The target is the formate hydrogenlyase maturation protein HycH: MADQVFFYRLSRKFVDEQFDVPEEAKEVMYYSLAIGHHLGIVDCLSADLVCPLTGYRDWVAKLPEGSEARRKMEGFLTFGEITVYREHCHMLACAFDRLRKAQGVLDEQQLGWTDTFMDQLTALYNDPHMYLMVRSR

The starting nanobody, numbered sequentially along its chain, is: QVQLQESGGGLVQAGGSLRLSCAASGFTLSDYYSGWYRQAPGKEREFVAWILTRGNTFYADSVKGRFTISRDNAKNTVYLQMNSLKPEDTAVYYCARPDKEDGRFYFYWGQGTQVTVSS

In silico complex, binder last:
Amino acid sequence: MADQVFFYRLSRKFVDEQFDVPEEAKEVMYYSLAIGHHLGIVDCLSADLVCPLTGYRDWVAKLPEGSEARRKMEGFLTFGEITVYREHCHMLACAFDRLRKAQGVLDEQQLGWTDTFMDQLTALYNDPHMYLMVRSR
Amino acid sequence: QVQLQESGGGLVQAGGSLRLSCAASGFTLSDYYSGWYRQAPGKEREFVAWILTRGNTFYADSVKGRFTISRDNAKNTVYLQMNSLKPEDTAVYYCARPDKEDGRFYFYWGQGTQVTVSS
């Protein structure tokens, strides 16, 4: 039973290069390879965003009901993992940007998560080799 | 009333530059994400660049590195600086801002400004 949600930034451009993998990175790298991801994990292993599971659920529920953004983020709650690729970035960033501006909707902690996530999405959109993985571990 | 007015288009030689402006009235531009789309003859309107309320920017691959979107909140205006223009950039450029009606997103569009890049 995981109680935290981790947002990892990963890069495809390191998949074809030989390099030493730190011990703390090996579990994430082996899992990523087993599910078909082709990334060098070393540059992206620290999670840039970590939030409690209950906070994640509450935060996602503030996105408009029925929206593509809410369905994407709810995928983690259903399947235990989601992958965010470049084609998702614009839709997600715009949704969270609008949510950020909504008066009285997000609390201070959720605003911080939103700002960090939007920076991750912008970085992914501007680097065609990058993607995000949202996981419980 | 929400209005968007583009200006700054024109005829320019390949390799040249233009700066488009979109003056907004009837709303505070910095409270909404906004940006630029373009439509070439016989083609569908396509995304060019967006700027979010937080200031994050997004660019279509075809313009990345050549175009820069910016916003001047004091003038309630969004800009598109277009450098190293190519004939393929010939299009009507539209300023856009999202709106929500009946639970759905819509875009307010300006009337457009023509950019023609000659080879």

All structures and changes in binding described here are predicted rather than measured.

Problem: What does Asn56Tyr do in the binder's CDR2?

Solution: It is predicted to be very damaging. Asn56 hydrogen-bonds to target Asp119 and Thr122, whereas the tyrosine design has no reliable pose. A bulky ring probably cannot reproduce the small amide's bonds.

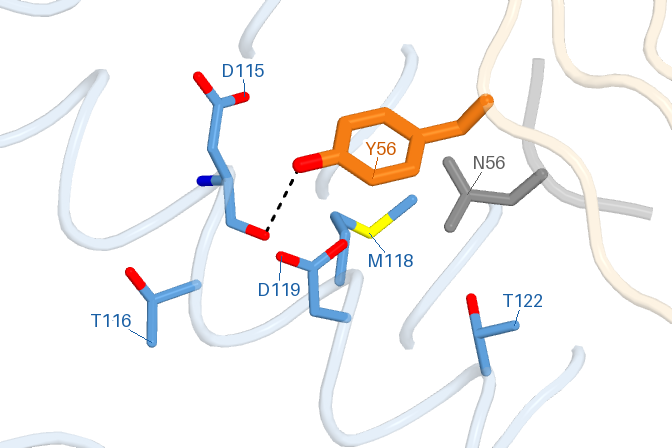
Asn56Tyr is shown with the old side chain gray, the new one orange and target residues, including Asp119 and Thr122, blue. Only one of the repeated predictions is pictured each time, with dashes for its possible hydrogen bonds; the text goes by what most predictions agree on, which may be fewer bonds.

Problem: How does Thr53His, in the same loop, compare with the start?

Solution: It scores far below. Thr53 hydrogen-bonds to target Asp97 and Arg100 and rests against Lys101. With histidine the binder's placement is uncertain, perhaps because the ring crowds this polar spot.

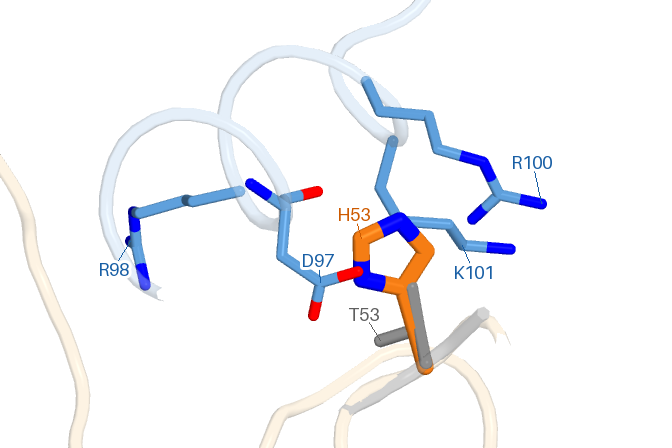
Thr53His is laid onto the earlier pose beside target Asp97, Arg100 and Lys101.

Problem: What happens with Asn56Arg?

Solution: Predicted affinity is much lower, so the start remains the current lead. Arginine might seem to suit target Asp119, yet no convincing complex emerges. As with tyrosine, the likely trouble is a side chain too large to make asparagine's hydrogen bonds.

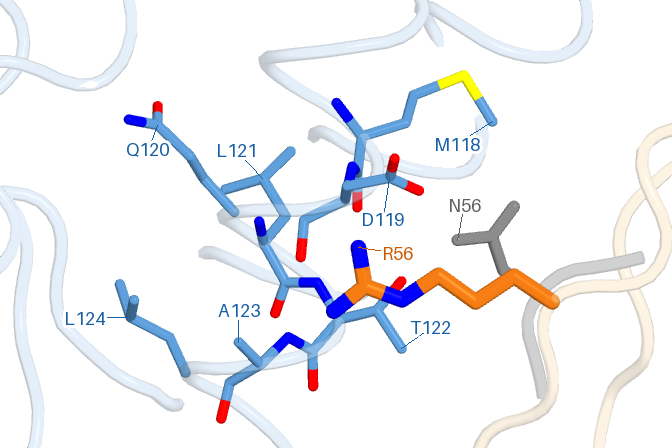
Asn56Arg is laid onto the earlier pose near target Asp119 and Thr122.

Problem: What follows when Tyr33Gly removes a CDR1 side chain?

Solution: The modelled interface improves, and this design becomes the current lead. Tyr33 lies against target Cys94 and Arg98, while glycine only grazes Asp97. The contacts do not explain the gain, though the ring may have been an awkward fit.

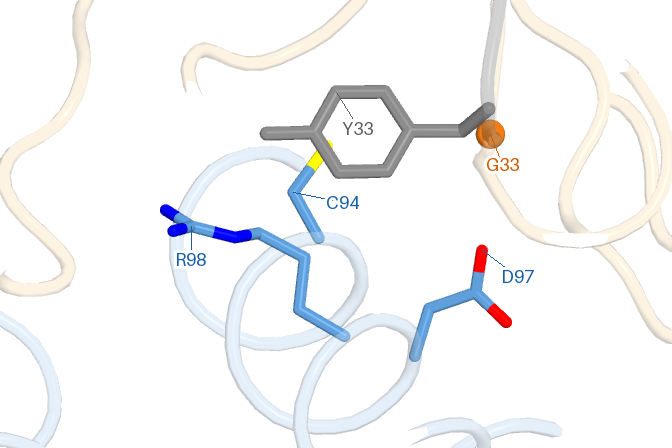
Tyr33Gly appears with target Cys94, Asp97 and Arg98.

Problem: With Gly33 in place, how does Lys100Trp in CDR3 fare?

Solution: It is predicted to be tolerated, scoring about level with the current lead, and is not kept. Lys100 makes a backbone hydrogen bond to target Arg98; tryptophan instead leans on Ala95 and Arg98. The exchange appears to be even.

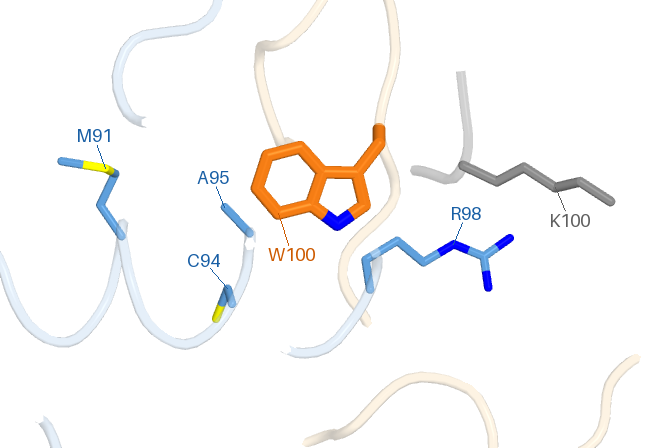
Lys100Trp is drawn beside target Cys94, Ala95 and Arg98.

Problem: What is the effect of Arg54Tyr in CDR2?

Solution: The modelled interface deteriorates sharply. Although close to the target's positive Arg100, binder Arg54 forms salt bridges with target Asp115 and Asp119. Tyrosine has no charge to offer this pair, which may be why the design finds no dependable pose.

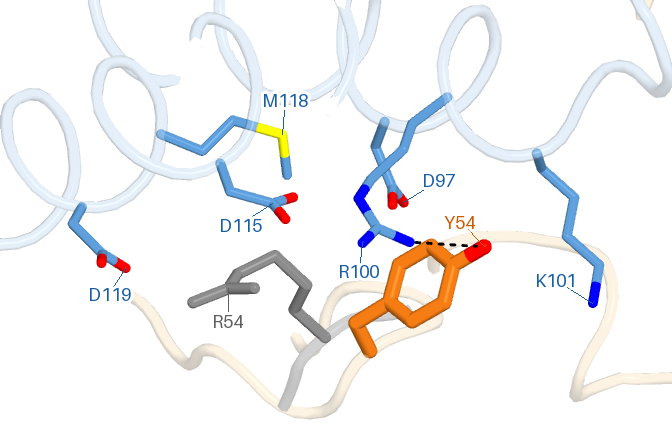
Arg54Tyr is shown among target Arg100, Asp115, Met118 and Asp119.

Problem: Where does Thr57Asn, also in CDR2, leave the design?

Solution: Predicted affinity is essentially unchanged, and the current lead stands. Both residues merely brush target Thr122 and Asn126, so there seems little to gain or lose in this swap.

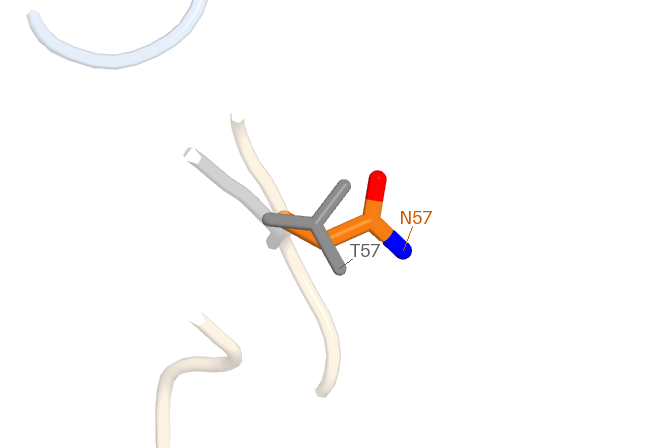
Thr57Asn is shown with no target residue near enough to draw.

Problem: What does Asp31Leu do in CDR1?

Solution: It is predicted to be harmful. Asp31 forms a salt bridge with target Lys101, whereas leucine hardly reaches Lys101 or Arg98. Losing the charge pair is the likely cause, although binder Lys64 also comes close to the like-charged target Arg86.

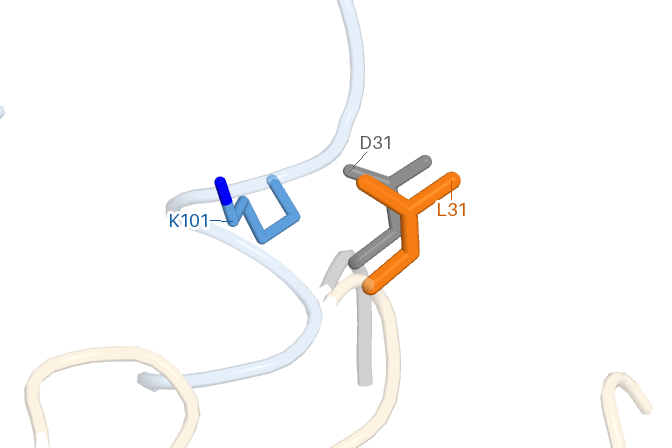
Asp31Leu appears next to target Lys101.

Problem: How does the interface respond to Leu52Phe in CDR2?

Solution: Predicted affinity is much higher, making Tyr33Gly/Leu52Phe the current lead. Leucine contacts target Ala93, Asp97 and Met118. Phenylalanine keeps these and adds His90 and Cys94, while binder Phe58 gains contact with target Leu121. The broader ring probably fills the space against these helices more completely.

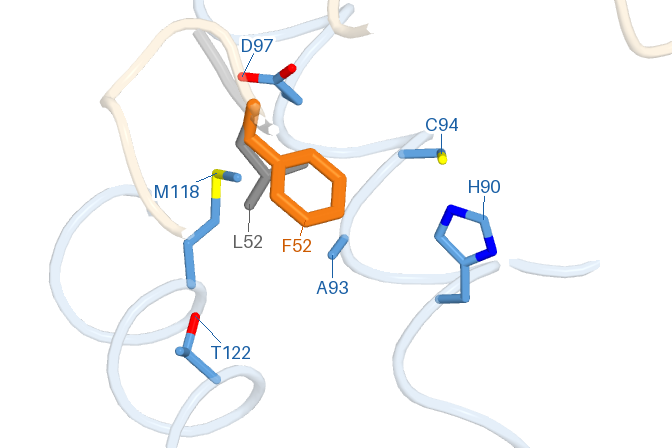
Leu52Phe is drawn among target His90, Ala93, Cys94, Asp97 and Met118.

Problem: What comes of Glu101Trp in CDR3?

Solution: It is predicted to be harmless but no advance, and is set aside. Glutamate already rests on target Pro64 and Arg98, and tryptophan adds Leu99. An extra contact does not necessarily raise predicted affinity.

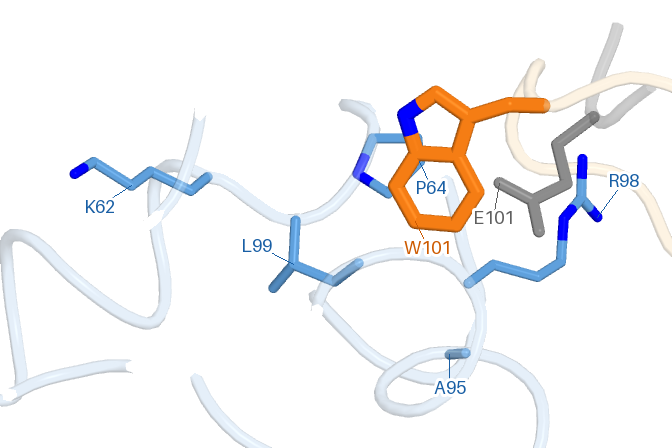
Glu101Trp is shown near target Pro64, Arg98 and Leu99, with the old binder laid onto the new pose.

Problem: What if Phe52Glu puts an acid in CDR2?

Solution: The design scores far below the current lead. The ring that spans target His90 to Met118 is gone, and the binder cannot be placed with confidence. A carboxylate is presumably costly to bury, especially beside target Asp97.

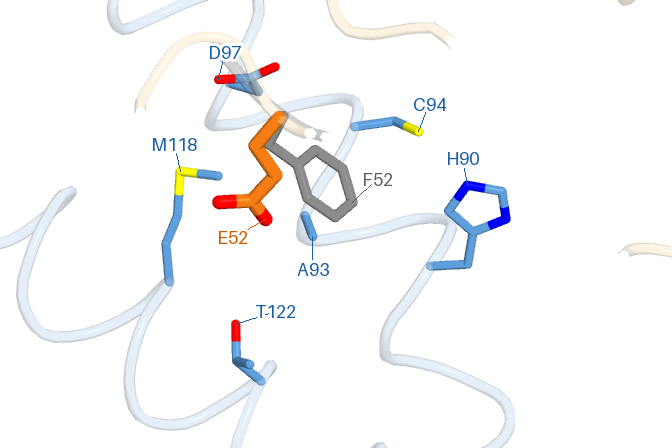
Phe52Glu is laid onto the earlier pose by target His90, Asp97 and Met118.

Problem: How does Lys100Trp fare on the Tyr33Gly/Leu52Phe background?

Solution: Here it is predicted to be advantageous, and it joins the current lead. Lys100 now has no stable target contact, while tryptophan settles against target Pro64, Ala95 and Arg98, though binder Glu101 loses its contact with Arg98. The difference from before may be that no hydrogen bond is surrendered and the ring also reaches Pro64.

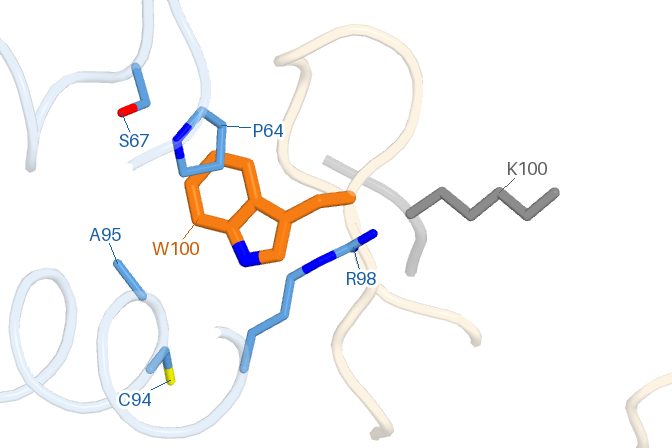
Lys100Trp appears with target Pro64, Ala95 and Arg98.

Problem: What does the added hydroxyl of Phe52Tyr do?

Solution: Predicted affinity is lower, so phenylalanine stays. Tyrosine keeps the same packing partners and even hydrogen-bonds to target His90. The contacts alone do not account for the drop; burying the hydroxyl may cost more than the bond returns.

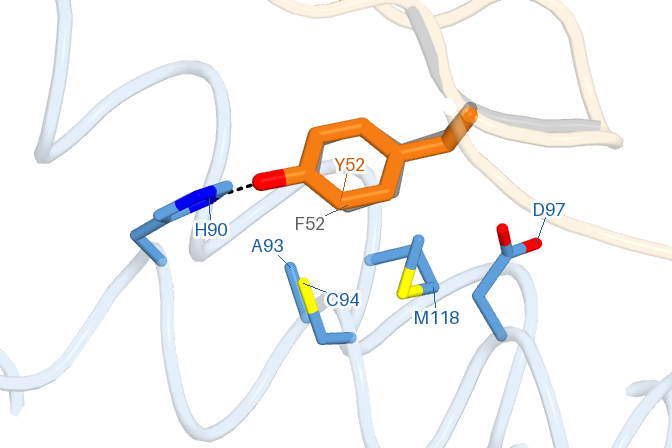
Phe52Tyr is shown among target His90, Ala93, Cys94, Asp97 and Met118.

Problem: How does Asp99Gln in CDR3 compare?

Solution: It scores about the same as the current lead and is not carried forward. Aspartate only skims target Arg98 and glutamine has no consistent partner, suggesting that neither contributes much.

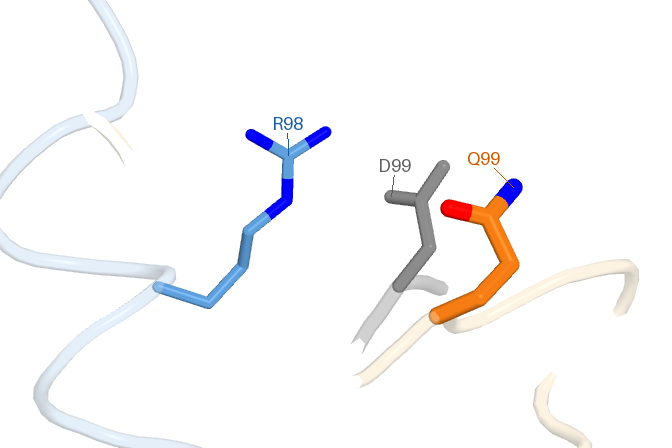
Asp99Gln is drawn near target Arg98.

Problem: What happens when Arg54Glu reverses a CDR2 charge?

Solution: It is predicted to be severely damaging. Arginine pairs with target Asp115 and Asp119, whereas glutamate would probably repel them, and its design has no trustworthy pose. Together with Arg54Tyr, this points to a need for positive charge here.

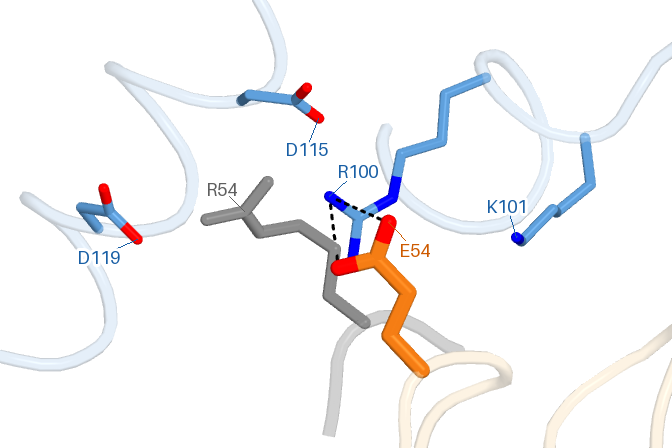
Arg54Glu appears with target Arg100, Asp115 and Asp119.

The best design overall, Tyr33Gly/Leu52Phe/Lys100Trp, scores far above the start and has a confidently modelled interface. Its sequence is: QVQLQESGGGLVQAGGSLRLSCAASGFTLSDYGSGWYRQAPGKEREFVAWIFTRGNTFYADSVKGRFTISRDNAKNTVYLQMNSLKPEDTAVYYCARPDWEDGRFYFYWGQGTQVTVSS

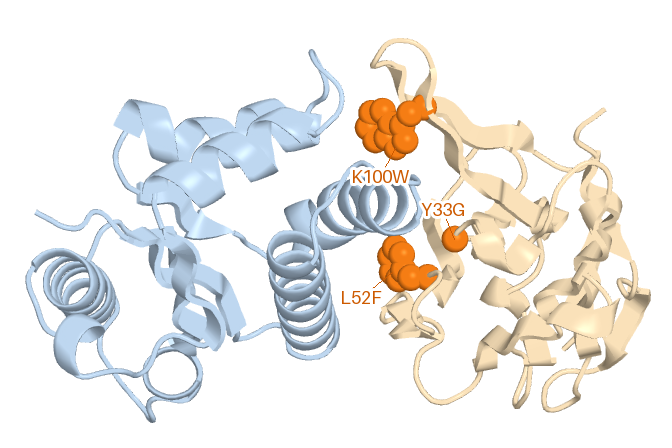
The whole final complex shows the target in pale blue, the binder in pale orange and side chains that differ from the start as orange spheres.

Against HycH, the predictions favor an interface carried by CDR2 on the target's helices. Its packing calls for a nonpolar ring, binder Phe52, against target His90, Ala93, Cys94 and Met118, with binder Trp50 and Phe58, both untested, alongside. Its polar contacts call for small hydrogen-bonding residues: Thr53 for target Asp97 and Arg100, and Asn56 for target Asp119 and Thr122. Charges are best matched, with binder Arg54 facing Asp115 and Asp119, and binder Asp31 facing Lys101. Glycine is preferred to tyrosine at binder position 33, and tryptophan at 100 is favored once Phe52 is present. In the binder, the predictions argue against bulky residues at 53 and 56, an acid or hydroxyl at 52, and giving up the charge at 31 or 54.